Designing a minibinder against a cyanobacterial S23 ribosomal protein

The surface this 94-residue minibinder covered on the S23 ribosomal protein from Cyanobacteriota was mostly helical, with aliphatic and aromatic side chains lying among polar and charged ones. All structures here were predicted, and every outcome came from comparing computed interfaces, with nothing measured.

Target sequence: MSYREQFIWKNRIALAIQCYQLTEHFPKSELYGLTSQIRSSCVSVPSNIAEGYGRKTKTEYIQFLHIALGSLRELDTQLIIAKEVKLANQELFIPVMGEVDRLQGILVSTLQKMKT

Starting binder: SEKEEVQEIYDDDEEARENKASDEEIKSLGRRLKRLLKRVKDPEAVVFLAAKAVALLAMRSNSDKLEWFRKKLEKVNTMEELVELASEFLDRFV

Predicted complex (target, then binder):
């Protein structure tokens, strides 16, 4: 695993923890709504990267990184909605959304470098 | 295969969340995760399994232990250390 991937894997686990901690503040009415969706999306990021890493070709790996990026953008949208409808105190969203933005930037940069 | 076993854990986790899994079901998933963590050699599968351990701890409504895990994770620098951390948490809290 490369040095860059070592930083990314910690961030992916930390993001999952933060999403679960955040959604514990959501009302029970969201258990099968945004709570479930956010928890699913945040775990799908490392899942797709793991699936891609197990593939035999660079092209397949890049495809799964794009899917992981899609999951991360889906998570960002879900967090925006949850914040706008005030499912938790607004300050609780800031660090989680910051981590999503950071990981998106890292994945985009990684994909750009791998396309050469 | 490792990929199939990892996918089974992912699918079982989604089902457990939707069905409000019993304490015994959560413990069973934890034991399966721990066994996979000790066998799996793929670094990304290890990361995915560690993220699933986080999800199981969250199902037990144990946010204090999640914060402790997050703080411990900051000190982890190798995959071997990650496997040890995740396995320890599954043993102690699942």
């Amino acid at each position: 695993m490369s040095y860059r991937e070592q930083f990314i894997w910690k961030n992916r686990i930390a993001l999952a923890i933060q999403c679960y901690q955040l959604t514990e503040h959501f009302p029970k009415s969201e258990l099968y709504g945004l709570t479930s969706q956010i928890r699913s999306s945040c775990v799908s990021v490392p899942s797709n990267i793991a699936e891609g890493y197990g593939r035999k070709t660079k092209t397949e790996y890049i495809q799964f990184l794009h899917i992981a990026l899609g999951s991360l953008r889906e998570l960002d949208t879900q967090l925006i909605i949850a914040k706008e409808v005030k499912l938790a105190n607004q300050e609780l969203f800031i660090p989680v959304m910051g981590e999503v933005d950071r990981l998106q930037g890292i994945l985009v940069s990684t994909l750009q470098k791998m396309k050469t | 295969s490792e990929k199939e076993e990892v996918q089974e854990i992912y699918d079982d986790d989604e089902e457990a969340r939707e069905n409000k899994a019993s304490d015994e079901e959560i413990k069973s998933l934890g034991r399966r995760l721990k066994r996979l963590l000790k066998r799996v050699k793929d670094p990304e599968a290890v990361v995915f399994l560690a993220a699933k351990a986080v999800a199981l701890l969250a199902m037990r409504s144990n946010s204090d232990k999640l914060e402790w895990f997050r703080k411990k994770l900051e000190k982890v620098n190798t995959m071997e250390e990650l496997v040890e951390l995740a396995s320890e948490f599954l043993d102690r809290f699942v």

Each variant was made from the running best, initially the starting binder, and its mutations were kept only if predicted binding improved.

Tyr10→Ala + Leu73→Glu was predicted to weaken binding. Tyr10, in a binder loop, had rested on target Ser47, and Leu73, in helix 5, on target Ile13. The variant could not be placed reliably on the target. A carboxylate against isoleucine was a plausible cause, though losing the tyrosine ring may also have mattered.

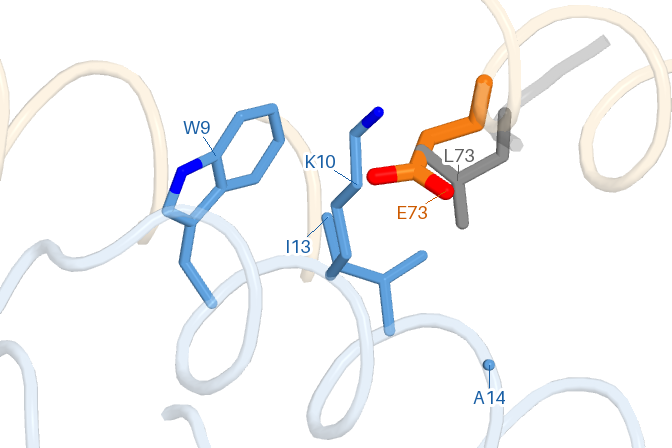
Leu73→Glu near target Trp9, Lys10 and Ile13, with the old side chain gray, the new one orange and target residues blue. Here and below, any dashes link polar atoms that lie close in one sampled model; only those that persist from model to model count as bonds in the text.

Arg70→Asn + Leu73→Trp gave a poorer predicted binder. These helix 5 residues had covered target Ile17 and Ile13, respectively, and no dependable arrangement emerged for their replacements. Asparagine lacks arginine's long aliphatic stem, and tryptophan may have been too bulky for the leucine site.

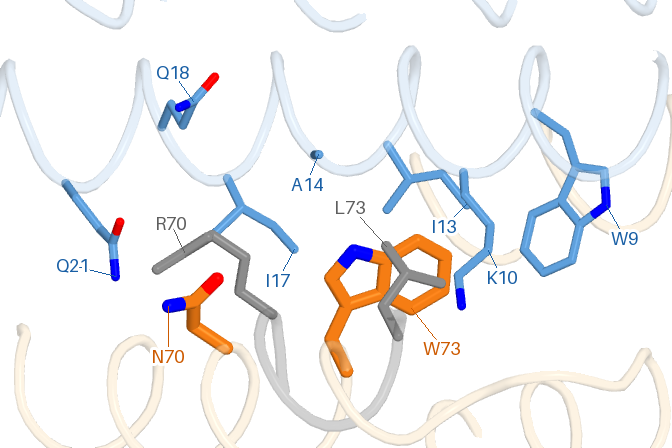
Leu73→Trp and Arg70→Asn beside target Ile13, Ala14 and Ile17.

Ala45→Leu + Phe48→Ser was predicted to strengthen binding and became the running best. In helix 4, Phe48 had lain across target Ser47 and Ala50, whereas serine sat against target Pro46. Position 45 only grazed target Ala50 before and after, and binder Leu66 gained contact with target Tyr20. Removing the rigid ring may have let the helix settle better, but neither mutation was tested alone.

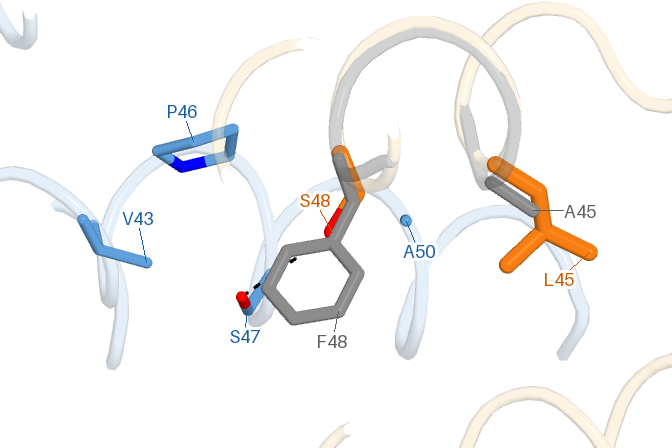
Phe48→Ser and Ala45→Leu with target Pro46, Ser47 and Ala50.

Ser48→Arg + Val54→Ile + Leu82→Tyr made a far poorer predicted binder. Ser48 had touched target Pro46, Val54 target Ile17, and Leu82, in helix 6, target Trp9 and Ile13. All three grew, two adding polar groups near nonpolar surface, so crowding or buried polarity could explain why no convincing complex appeared.

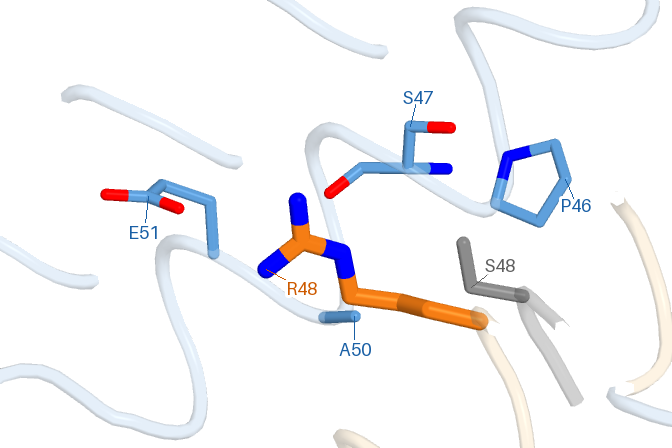
Ser48→Arg, overlaid on the earlier design's pose, near target Pro46, Ser47 and Glu51.

Val47→Gln + Leu73→Tyr was predicted to weaken binding greatly. Val47, in helix 4, had met target Trp9 and Ile13, sharing the latter with binder Leu73. The new contacts were uncertain, but an amide and a phenol probably fitted badly where compact hydrocarbons had been.

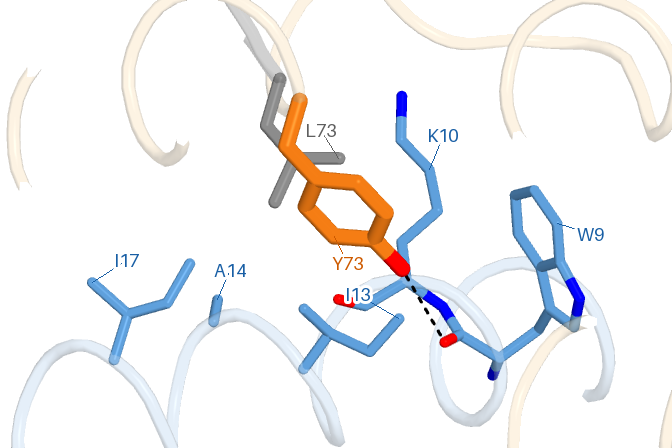
Leu73→Tyr among target Trp9, Lys10, Ile13 and Ile17.

With Ala55→His + Ser63→Tyr, predicted binding weakened. His55, in helix 4, kept alanine's contact with target Tyr20, hydrogen-bonded to it and reached target Val43. Tyr63, in helix 5, leaned on target Gln21, replacing a backbone hydrogen bond with target Glu24. Elsewhere, binder Pro43 lost target Tyr53 and binder Ser48 lost target Pro46, suggesting that local gains came at the expense of overall fit.

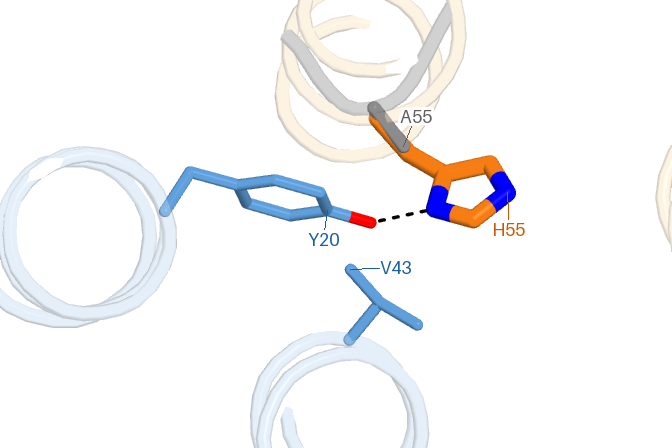
Ala55→His beside target Tyr20 and Val43.

Lys3→Leu + Phe69→Gly produced a better predicted binder and was carried forward. Lys3, in helix 1, had formed a salt bridge with target Glu51 but also sat near the positive target Arg55. Leucine rested against Glu51, perhaps helping by removing that repulsion. Gly69, in helix 5, gave up most of phenylalanine's contact with target Ile17. Meanwhile binder Leu45 settled onto target Ala50, and binder Leu73 gained a backbone hydrogen bond with target Lys10.

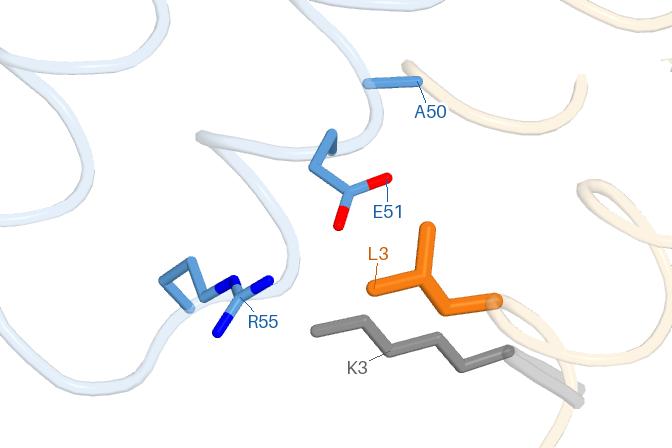
Lys3→Leu near target Ala50, Glu51 and Arg55.

Ser63→Lys + Arg70→Thr was predicted to weaken binding sharply. Ser63 had only brushed target Glu24, while Arg70 had lain against target Ile17. Lysine might have paired with the glutamate, but no trustworthy placement supported that. The short threonine may have left Ile17 poorly covered.

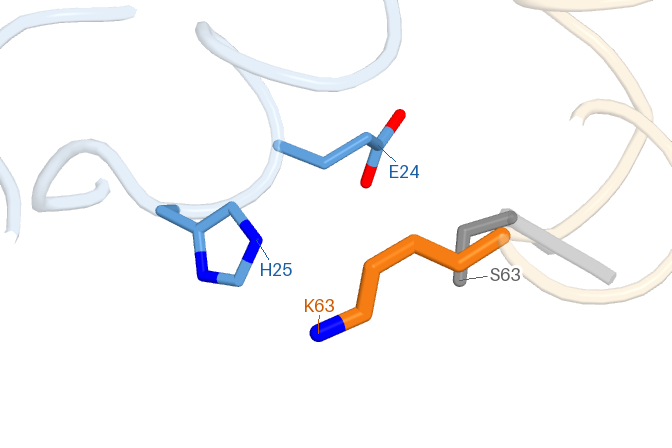
Ser63→Lys beside target Glu24 and His25.

Lys20→Phe + Val54→Trp yielded a much poorer predicted binder. Lys20, in a binder loop, had scarcely reached target Tyr32, whereas Val54, in helix 4, had nestled against target Ile17 and Tyr20. The binding mode became uncertain, plausibly because an indole could not fit a valine-sized space.

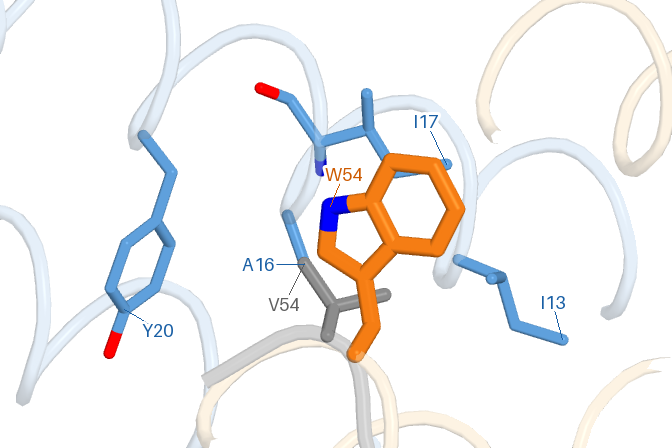
Val54→Trp, superimposed on the earlier design's pose, with target Ala16, Ile17 and Tyr20.

For Leu3→Ile + Glu44→Tyr + Ala51→Gly, the prediction was far weaker binding. Glu44, in helix 4, had made a salt bridge with target Arg12 while lying against target Ile49, Ala50 and Tyr53. Tyrosine could not supply that charge, glycine removed the methyl group touching target Pro46, and isoleucine reshaped the side chain facing target Glu51. Any of these could have contributed, and the variant had no reliable placement.

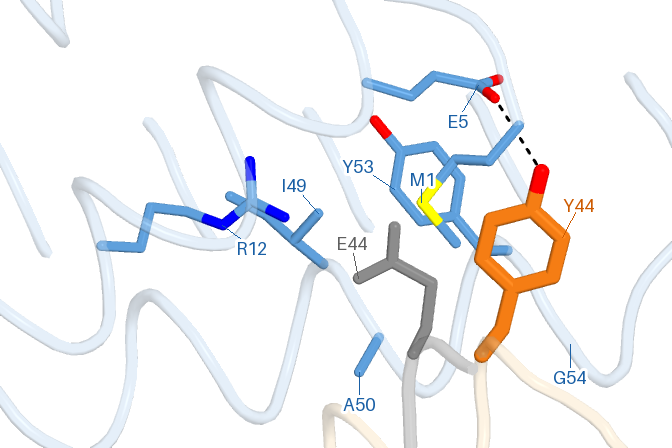
Glu44→Tyr among target Arg12, Ile49, Ala50 and Tyr53.

Glu67→Gln + Arg70→Met was a far poorer predicted binder. In helix 5, Gln67 kept the hydrogen bond to target Gln21, and Met70 touched target Ala14 and Gln18 as well as Ile17. Binder Val47 also reached target Arg12. However, binder Tyr10 lost target Val43, and binder Pro43 lost target Met1 and Tyr53. These mixed changes did not readily explain so large a drop.

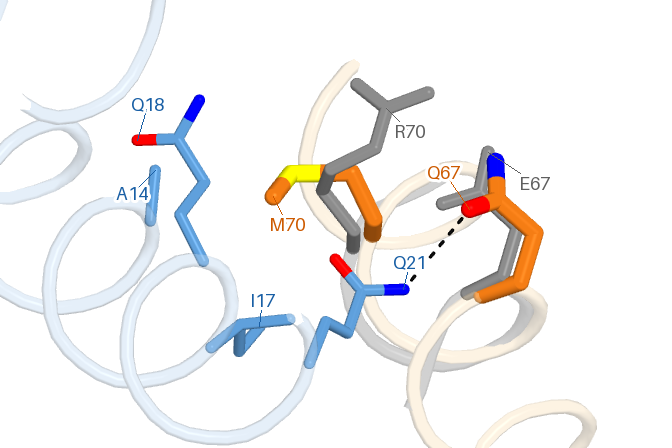
Arg70→Met and Glu67→Gln with target Ala14, Ile17, Gln18 and Gln21.

Val47→Phe + Glu74→Tyr was predicted to weaken binding severely. Val47 had fitted against target Trp9 and Ile13, and Glu74, in helix 5, had a backbone hydrogen bond with target Lys10. No credible complex resulted. Since backbone bonds depend less on side-chain identity, crowding by phenylalanine seemed the likelier cause.

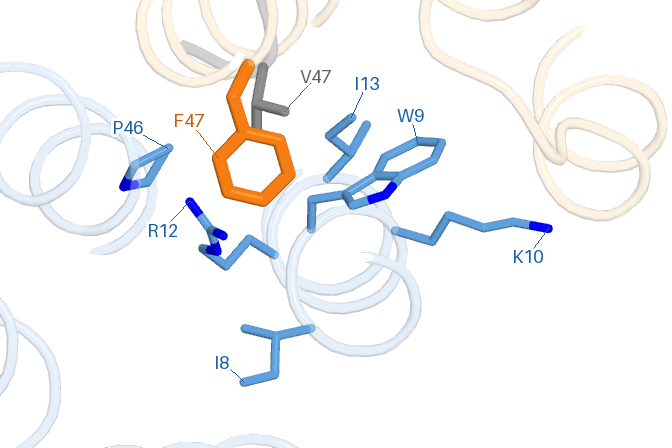
Val47→Phe, laid over the earlier design's pose, near target Trp9, Arg12 and Ile13.

Glu18→Gly + Ala51→Val + Ser63→Val was predicted to strengthen binding and became the running best. Where Ala51 had met only target Pro46, valine also reached target Ile13, Ala16 and Val43, apparently filling nonpolar space between two helices. Val63 lay against target Gln21 and Glu24, and loop residue Gly18 dropped a faint contact with target Tyr32. Binder Leu66 shifted from target Tyr20 to Ile17, while binder Pro43 and Leu73 lost target Met1 and Ala14, respectively. The added packing offered a likely explanation, though no single mutation could be credited.

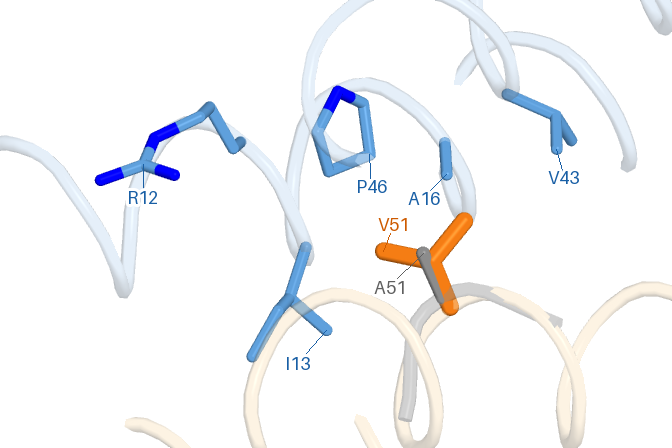
Ala51→Val among target Ile13, Ala16, Val43 and Pro46.

Tyr10→His + Leu66→His + Lys75→Glu gave a much poorer predicted binder. Tyr10 and Lys75 had only skimmed target Ser47 and Lys10, respectively, but Leu66, in helix 5, had pressed against target Ile17 and Gln21. A polar imidazole there was the most obvious suspect, although the new contacts could not be established.

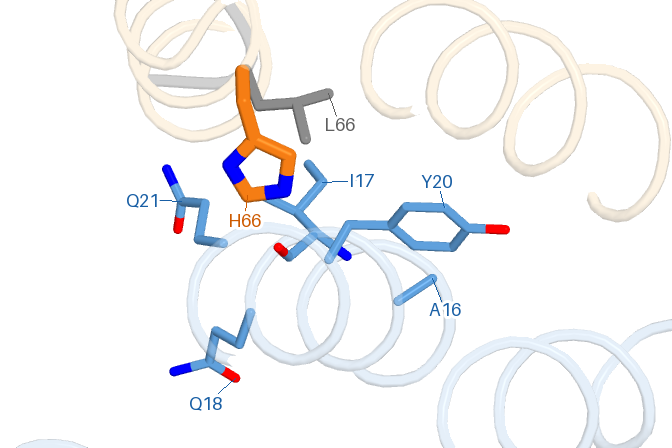
Leu66→His, overlaid on the earlier design's pose, beside target Ile17, Tyr20 and Gln21.

Glu44→Leu + Leu66→Ile was predicted to weaken binding greatly, leaving the binder's position uncertain. Leucine could offer hydrocarbon to target Ile49, Ala50 and Tyr53, but no charge to target Arg12. This again suggested that the salt bridge mattered, though isoleucine's different branching may also have disturbed packing against target Ile17 and Gln21.

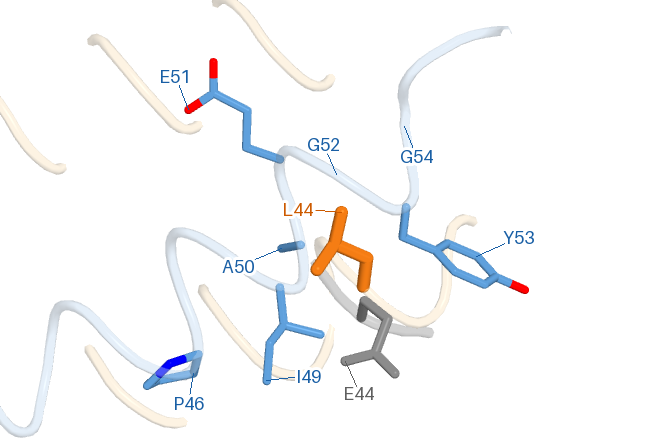
Glu44→Leu, superimposed on the earlier design's pose, with target Ile49, Ala50 and Tyr53.

Lys52→Ile + Ala55→Met + Ser87→Ala made a poorer predicted binder. Positions 52 and 87, in helices 4 and 6, had no consistent target contact before or after. Met55 covered target Tyr20 and Val43, where alanine had only grazed Tyr20. Binder Gln7 and Ser48 gained hydrogen bonds to target Glu51 and the target Pro46 backbone, respectively. Yet binder Pro43 traded target Tyr53 for Met1, and binder Leu45 lost target Ala50. As with histidine, bulk at position 55 may have shifted helix 4.

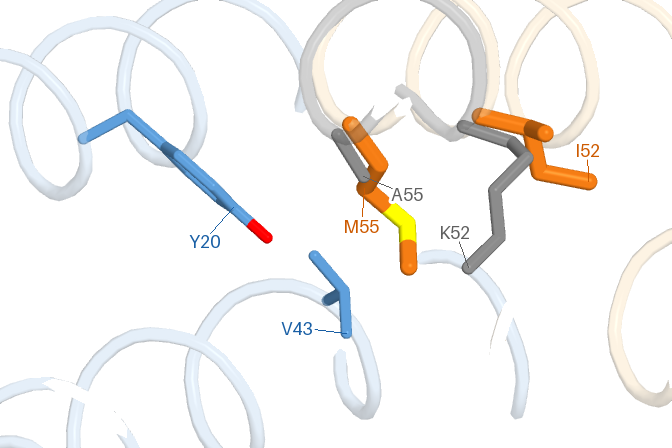
Ala55→Met and Lys52→Ile near target Tyr20 and Val43.

Tyr10→Lys + Ser48→Leu was predicted to strengthen binding and was kept. Ser48 had by then only brushed target Pro46, Ser47 and Ala50, and leucine lay against all three, perhaps following that surface better than the original flat phenylalanine. Binder Lys10 made no lasting contact, giving up tyrosine's marginal one with target Ser47. Binder Gln7 gained a hydrogen bond to target Glu51, while binder Leu45 lost target Ala50.

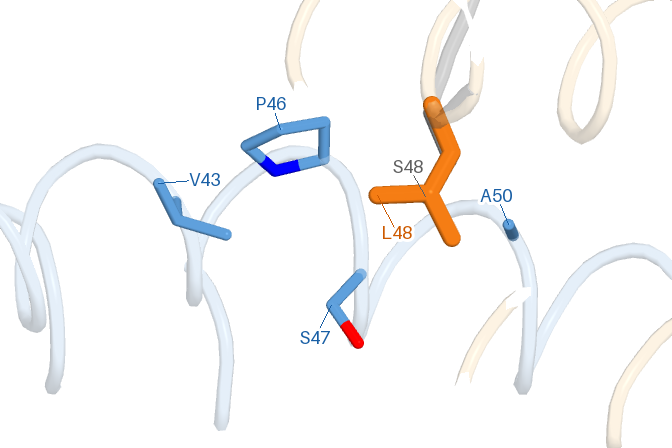
Ser48→Leu beside target Val43, Pro46, Ser47 and Ala50.

That variant was the overall best, a far better predicted binder than the start, with a confidently modelled interface. Its net changes were Lys3→Leu + Tyr10→Lys + Glu18→Gly + Ala45→Leu + Phe48→Leu + Ala51→Val + Ser63→Val + Phe69→Gly.

Final binder: SELEEVQEIKDDDEEARGNKASDEEIKSLGRRLKRLLKRVKDPELVVLLAVKAVALLAMRSNVDKLEWGRKKLEKVNTMEELVELASEFLDRFV

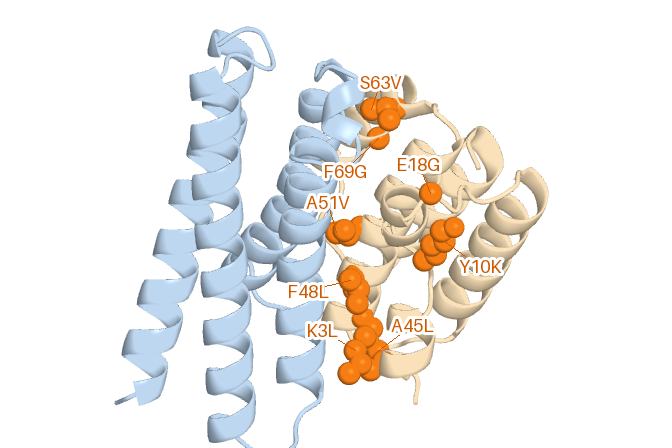
The whole final complex, with the target pale blue, the binder pale orange and side chains that differ from the start as orange spheres.

The predictions favored compact aliphatic side chains across the middle of the interface: binder Val47, Leu73 and Leu82 on the patch formed by target Trp9 and Ile13, binder Val51 between target Ile13 and Pro46, binder Leu48 over target Pro46 and Ala50, and binder Val54 and Leu66 around target Ile17. Around that core, they favored binder Glu44 paired with target Arg12, binder Arg70 along target Ile17, binder Glu67 hydrogen-bonded to target Gln21, and uncharged Leu3 and Val63 at the binder's edges.

They disfavored aromatic replacements at binder positions 47, 54, 73 and 82, polar groups at 47, 66 and 73, bulk at 55, and replacing Glu44 or Arg70. Because mutations always came in groups, each preference remained an inference. Extra local contacts were not enough, and the variants that gained them while binder Pro43 lost target Tyr53 were all poorer predicted binders.